Interviewer: The target is the PH domain of Rhotekin-2 from Xenopus laevis: DEAMMGFLNQQEMVGGLRSYTKFYCVLKGGNLLCYYTPEEINAKVEPALTVPINKETRIRAVGKDSKSRASSFSVINVVSGEAVTKVFSADCKEELQKWMEAFWQHFY

The starting nanobody, numbered sequentially along the chain, is: QLQLVESGGGLVQAGGSLRLSCTASGSFADAGWFRQGPGKEREFVAYISDSGDITYYADSVKGRFTISRDNAKNTLYLQMNSLKSEDTAVYYCAALFSRRPGGYVWGKGTRVTVSS

This is the structural model for those sequences.
């Protein structure tokens, strides 16, 4: 009932370099809605990033043997037959746990 | 068909221990245990990553429950110690299958009853 929200850093490759963008994210309506600031939510600004979260979405914790930051997870969706992976990190293990719990509670 | 089968549930006195198993029909990636107590929604219990190097636990079970896996046997475990009446629930395993896209697949559940 209460939406999960908080800051996440999205990792992506830009021009061959790893880049991190900080978003304030809300899990709502079957989507992870990512805003540059919390104030954008109240101002009804369109999210900078919208990531589908549904029964077909794979969400995996990213282990130490990856190149990602600690406390990272991947969100994998199939779009037009191709896997699309987005990687996020939380500020700490405790925050990552809250996100993982929120994701799992919404998929059954 | 991807299938998960839980076992090991039963009746146990408070303070006791049980070990649950979840056997998958194929290899799996990230996995976890959930439970649904009388009159409650299904809630998270524990999570384990593909390699087993990352685990998370609900606050209510930290220090008492241990999740583990044996990838050679396609099996997930939950060791439950110091059981309390509040742990009475149907316990479900859920897992991502390694070879397929898509979300978590759920088992049918195994019943655990903790008597005082």

Designer: All structures and binding outcomes here are computed predictions, not measurements.

Interviewer: What does the binder substitution p.Tyr56Arg do, at the end of CDR2?

Designer: It is disfavored by the calculation. An aromatic ring gives way to a flexible, positive side chain, but neither version docks reliably, so contacts cannot explain why. The start remains the running best.

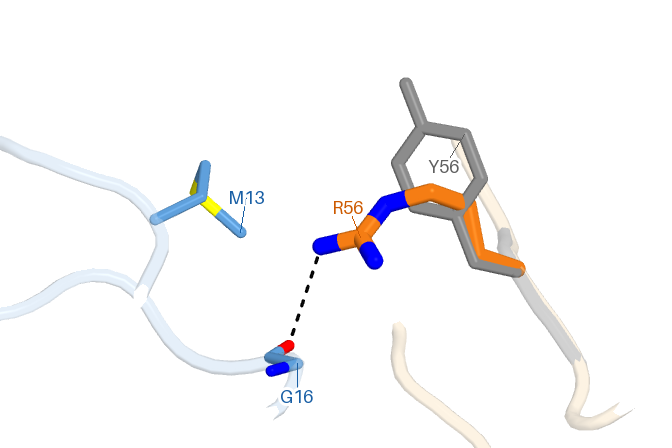
Binder p.Tyr56Arg, with the old binder laid onto the new pose, shows the old side chain in gray, the new in orange, and target Met13 and Gly16 in blue. Throughout, dashed lines are the polar contacts of just the one model drawn; a bond that most other predictions lack is treated as absent in the text.

Interviewer: And p.Ser98Trp, in CDR3?

Designer: The predicted effect is neutral. With a small hydroxyl or a bulky indole, the binder's placement is uncertain, and Ser98 stays.

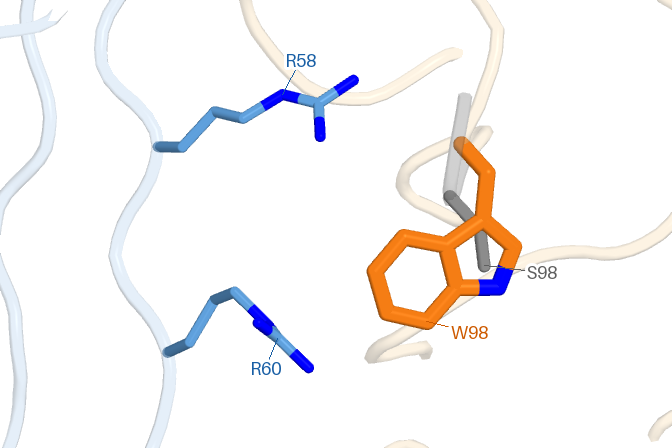
Binder p.Ser98Trp is shown with target Arg58 and Arg60.

Interviewer: What about p.Gly103Lys, in the same loop?

Designer: It is expected to hurt, so Gly103 stays. Lysine adds charge and restricts the backbone, but there is no trustworthy pose to show whether either matters.

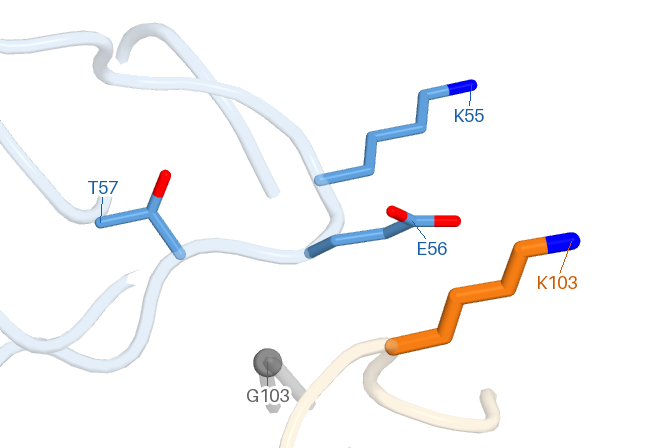
Binder p.Gly103Lys is shown with target Lys55, Glu56 and Thr57.

Interviewer: How does p.Ile54Ser fare, in CDR2?

Designer: The calculation is indifferent. Trading a hydrophobic side chain for a small polar one leaves the docking unresolved, and the start is still the running best.

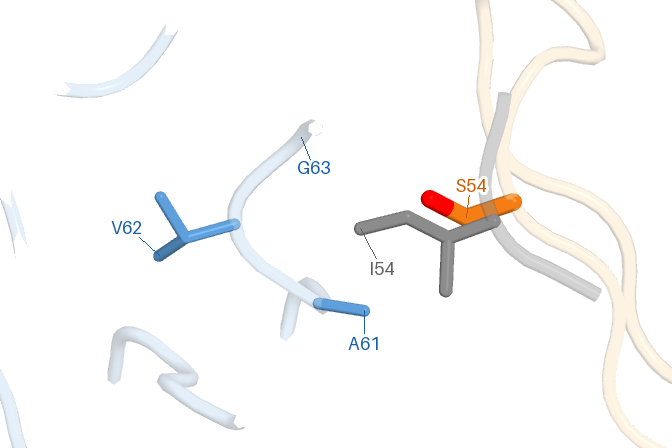
Binder p.Ile54Ser appears with target Ala61, Val62 and Gly63.

Interviewer: And p.Gly102Pro, back in CDR3?

Designer: That variant is less likely to bind, by the model, and is dropped. Proline stiffens the backbone and removes its amide hydrogen, though without a dependable pose the cause remains open.

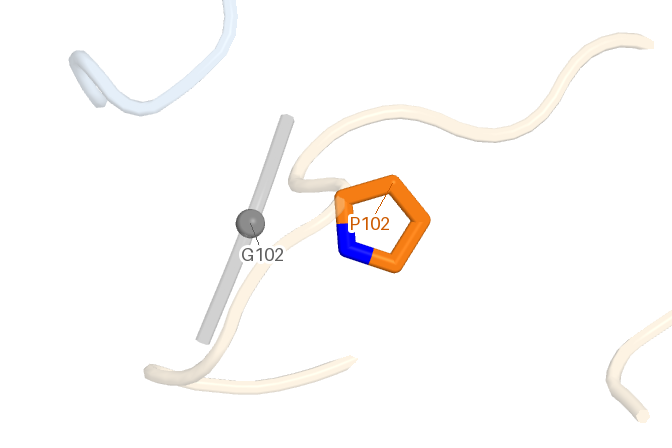
Binder p.Gly102Pro is shown with the old binder laid onto the new pose and no target residue near enough to draw.

Interviewer: What happens with p.Tyr104Pro, near the end of that loop?

Designer: The modelled interface improves greatly, making this the running best. The binder now takes a definite pose, with its Pro104 against target Tyr108. Proline rings sit well on aromatic faces, and the restricted backbone may help shape CDR3, though removing the bulky tyrosine could also contribute.

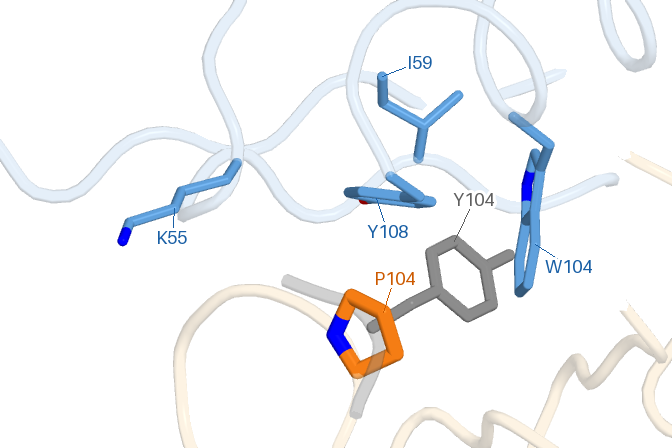
Binder p.Tyr104Pro appears with target Lys55, Ile59, Trp104 and Tyr108.

Interviewer: On that background, what does p.Arg100Tyr do in CDR3?

Designer: Predicted binding is about the same, so Arg100 stays. Tyrosine gives up the salt bridge to target Glu56 but keeps the backbone hydrogen bond to target Arg58, suggesting that the charge pair is dispensable.

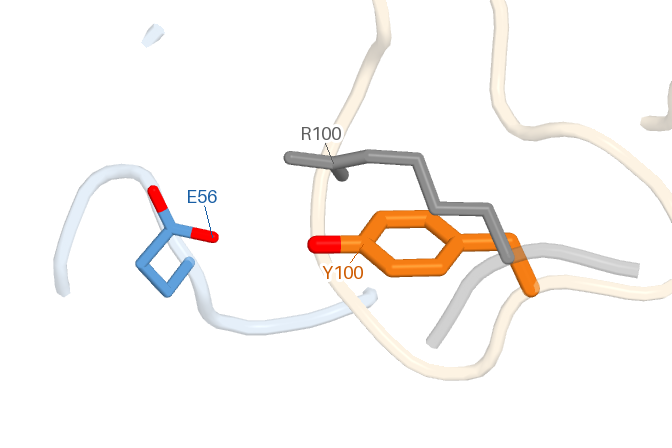
Binder p.Arg100Tyr is shown with target Glu56.

Interviewer: And p.Ala29Ile, in CDR1?

Designer: It is favored by the calculation and joins the running best. Alanine only grazes target Arg60, whereas isoleucine rests against it, plausibly using the arginine's hydrocarbon stem as a nonpolar surface. Binder Tyr47 and Ile54 also gain packing with target Ala61, and the backbone of binder Tyr57 hydrogen-bonds to target Gln97. Binder Asp30 loses its hydrogen bond to the Ala61 backbone, and binder Phe34 leaves target Tyr108, so the benefit may involve a wider resettling.

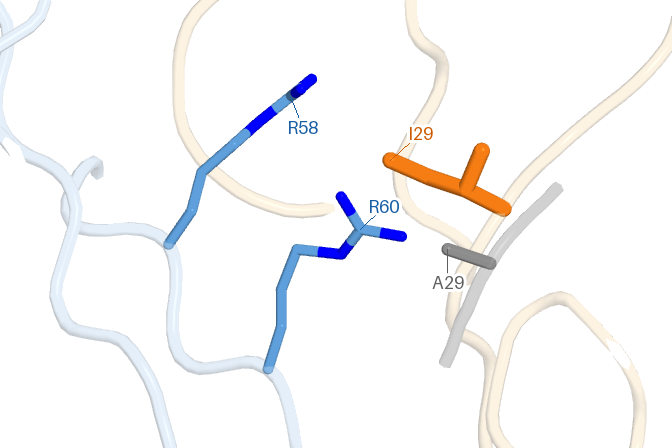
Binder p.Ala29Ile appears with target Arg58 and Arg60.

Interviewer: What about p.Leu96Ile, early in CDR3?

Designer: The predicted effect is negative, and leucine is retained. Binder Leu96 lies against target Arg58 and Arg60; isoleucine keeps Arg58 but exchanges Arg60 for target Trp104. Branching nearer the backbone may fit this strand less well. Binder Asp30 regains its bond to target Ala61 and binder Pro104 meets Trp104, apparently without compensating.

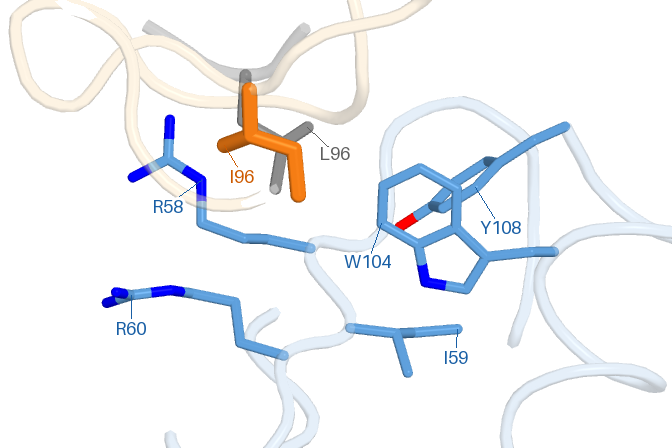
Binder p.Leu96Ile is shown with target Arg58, Ile59, Arg60, Trp104 and Tyr108.

Interviewer: The next step is p.Tyr47Asn, where CDR2 begins. What follows?

Designer: The modelled interface deteriorates sharply, so Tyr47 stays. The tyrosine hydrogen-bonds to the backbone of target Ala61 and contacts Ala61, Met100 and Trp104, bridging a target strand and helix. Asparagine keeps only Trp104, probably being too short to span both. Binder Leu96 also loses touch with target Arg60.

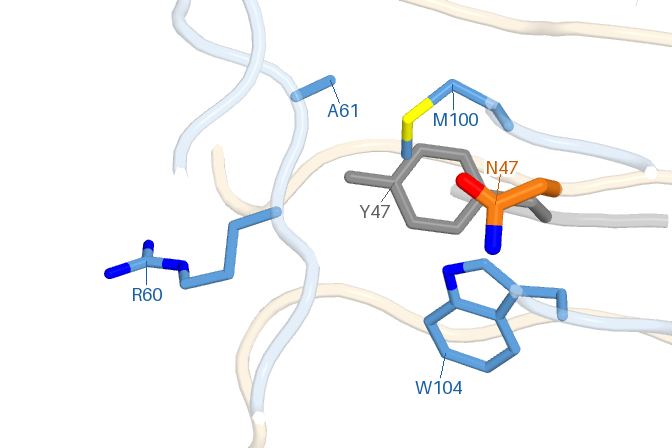
Binder p.Tyr47Asn appears with target Arg60, Ala61, Met100 and Trp104.

Interviewer: How does p.Phe97Gln fare, in CDR3?

Designer: It is expected to help and is carried into the running best. Either residue hydrogen-bonds through its backbone to target Arg58, so that contact does not explain the gain. Elsewhere, binder Phe34 returns to target Tyr108, and binder Pro101 settles against target Val78. Perhaps a flexible polar side chain lets the loop seat better.

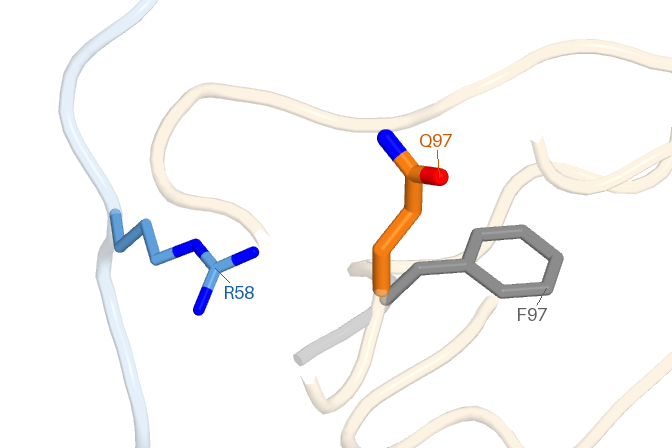
Binder p.Phe97Gln is shown with target Arg58.

Interviewer: And p.Asp30Tyr, in CDR1?

Designer: It is strongly disfavored by the calculation and set aside. Binder Asp30 forms a salt bridge with target Arg60 and nestles against both it and target Trp104. With tyrosine, the binder can no longer be placed reliably. Lost charge, added bulk or both could be responsible.

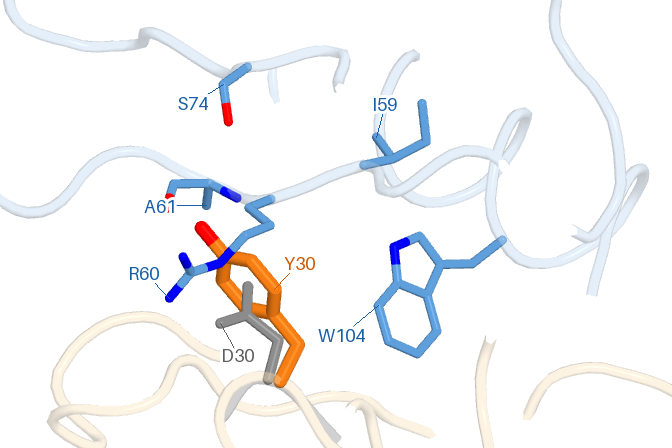
Binder p.Asp30Tyr, laid onto the earlier design's pose, appears with target Ile59, Arg60, Ala61, Ser74 and Trp104.

Interviewer: What does p.Tyr47Val do?

Designer: The variant is far less likely to bind, by the model, and Tyr47 remains. Like asparagine, valine holds onto target Trp104 but loses Ala61 and Met100. Binder Asp30 also slips off Trp104, while binder Gly103 gains a backbone hydrogen bond with target Lys55. Polar and nonpolar replacements both fall short, suggesting that this position needs tyrosine's reach.

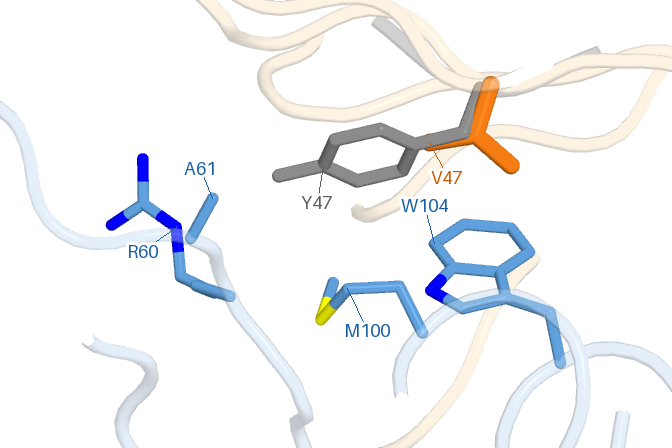
Binder p.Tyr47Val is shown with target Arg60, Ala61, Met100 and Trp104.

Interviewer: What about p.Asp30Glu?

Designer: The predicted effect is negative, so aspartate stays. Glutamate preserves the salt bridge to target Arg60 and the packing with Arg60 and Trp104, leaving no lost contact to blame. Charge alone seems insufficient, and the extra methylene may be awkward to accommodate.

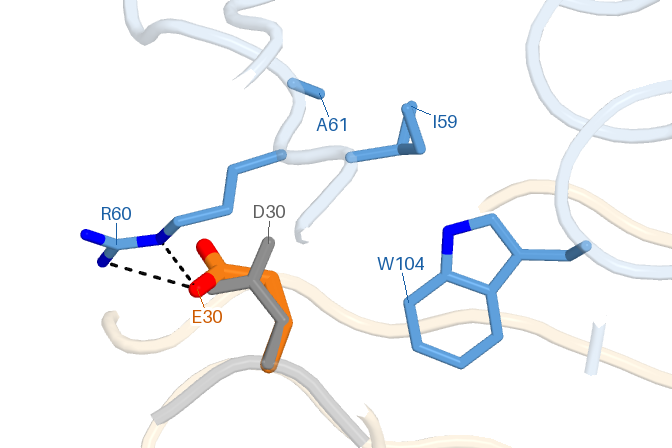
Binder p.Asp30Glu appears with target Ile59, Arg60, Ala61 and Trp104.

Interviewer: And p.Pro101Val, in CDR3?

Designer: The modelled interface holds about level, and Pro101 is kept. Both compact nonpolar residues touch target Val78, so the ring seems unnecessary here. Binder Leu96 loses its contact with target Arg58 at no evident cost.

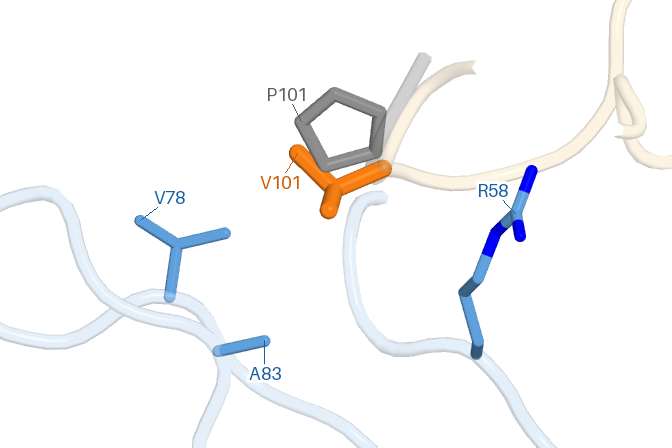
Binder p.Pro101Val is shown with target Arg58, Val78 and Ala83.

Interviewer: How does p.Ile29Leu compare?

Designer: It is expected to hurt, so Ile29 stays. Leucine still leans on target Arg60, but binder Phe34 parts from target Tyr108, while binder Leu96 reaches target Trp104 and binder Gly103 bonds to the backbone of target Lys55. The different branching may shift how the binder sits.

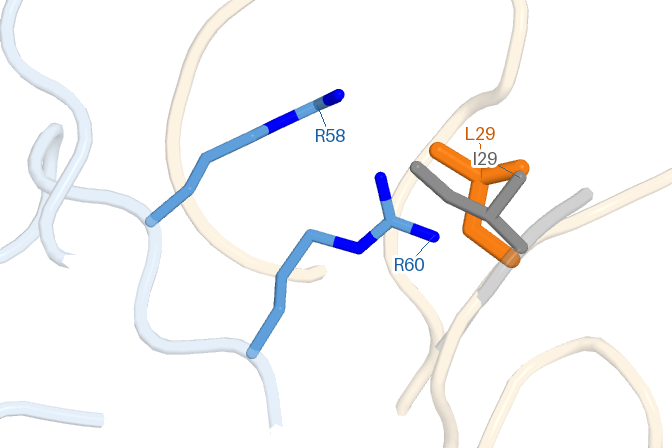
Binder p.Ile29Leu appears with target Arg58 and Arg60.

Interviewer: And p.Ile54Asp?

Designer: The calculation has no real preference, leaving the running best unchanged. Aspartate touches target Ala61 as isoleucine does, which suggests that this contact does not require a hydrophobic side chain.

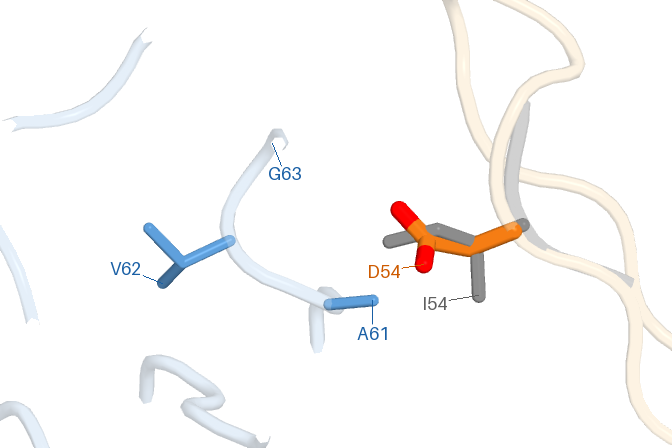
Binder p.Ile54Asp is shown with target Ala61, Val62 and Gly63.

Interviewer: Which design is best overall?

Designer: The one carrying p.Ala29Ile + p.Phe97Gln + p.Tyr104Pro, which has a confidently modelled interface and is strongly favored over the start: QLQLVESGGGLVQAGGSLRLSCTASGSFIDAGWFRQGPGKEREFVAYISDSGDITYYADSVKGRFTISRDNAKNTLYLQMNSLKSEDTAVYYCAALQSRRPGGPVWGKGTRVTVSS

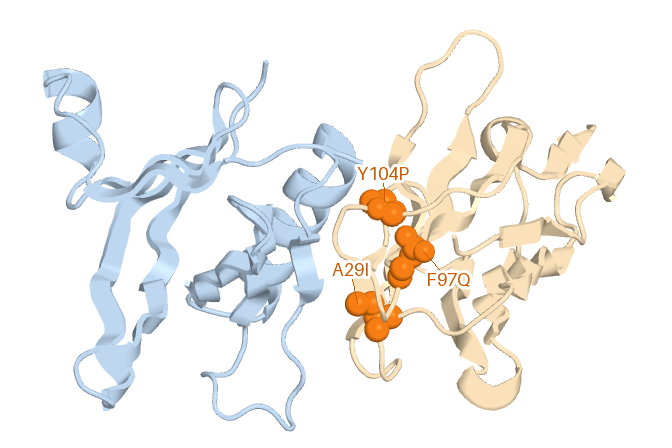
The final complex shows the target in pale blue and the binder in pale orange, with side chains that differ from the start as orange spheres.

Interviewer: What does this target want from a binder?

Designer: The predictions favor covering the target's strand from Arg58 to Ala61, its helix around Met100 and Trp104, and its Tyr108. Around target Arg60, they favor nonpolar shapes from binder Ile29 and Leu96 and a short acid at binder position 30, with binder Asp50 adding another salt bridge. Binder Tyr47 supplies a long, hydrogen-bonding aromatic between strand and helix, while binder Phe44 and Tyr56 lie along the helix.

In CDR3, they favor Gln97, glycines at 102 and 103, whose backbones bond to target Arg58 and Glu56 respectively, and Pro104, which joins binder Phe34 and Trp106 around target Tyr108. Binder positions 54, 100 and 101 tolerate the alternatives tried. By the model, the changes to avoid are shrinking Tyr47, enlarging Asp30, and treating leucine and isoleucine as interchangeable at binder positions 29 and 96.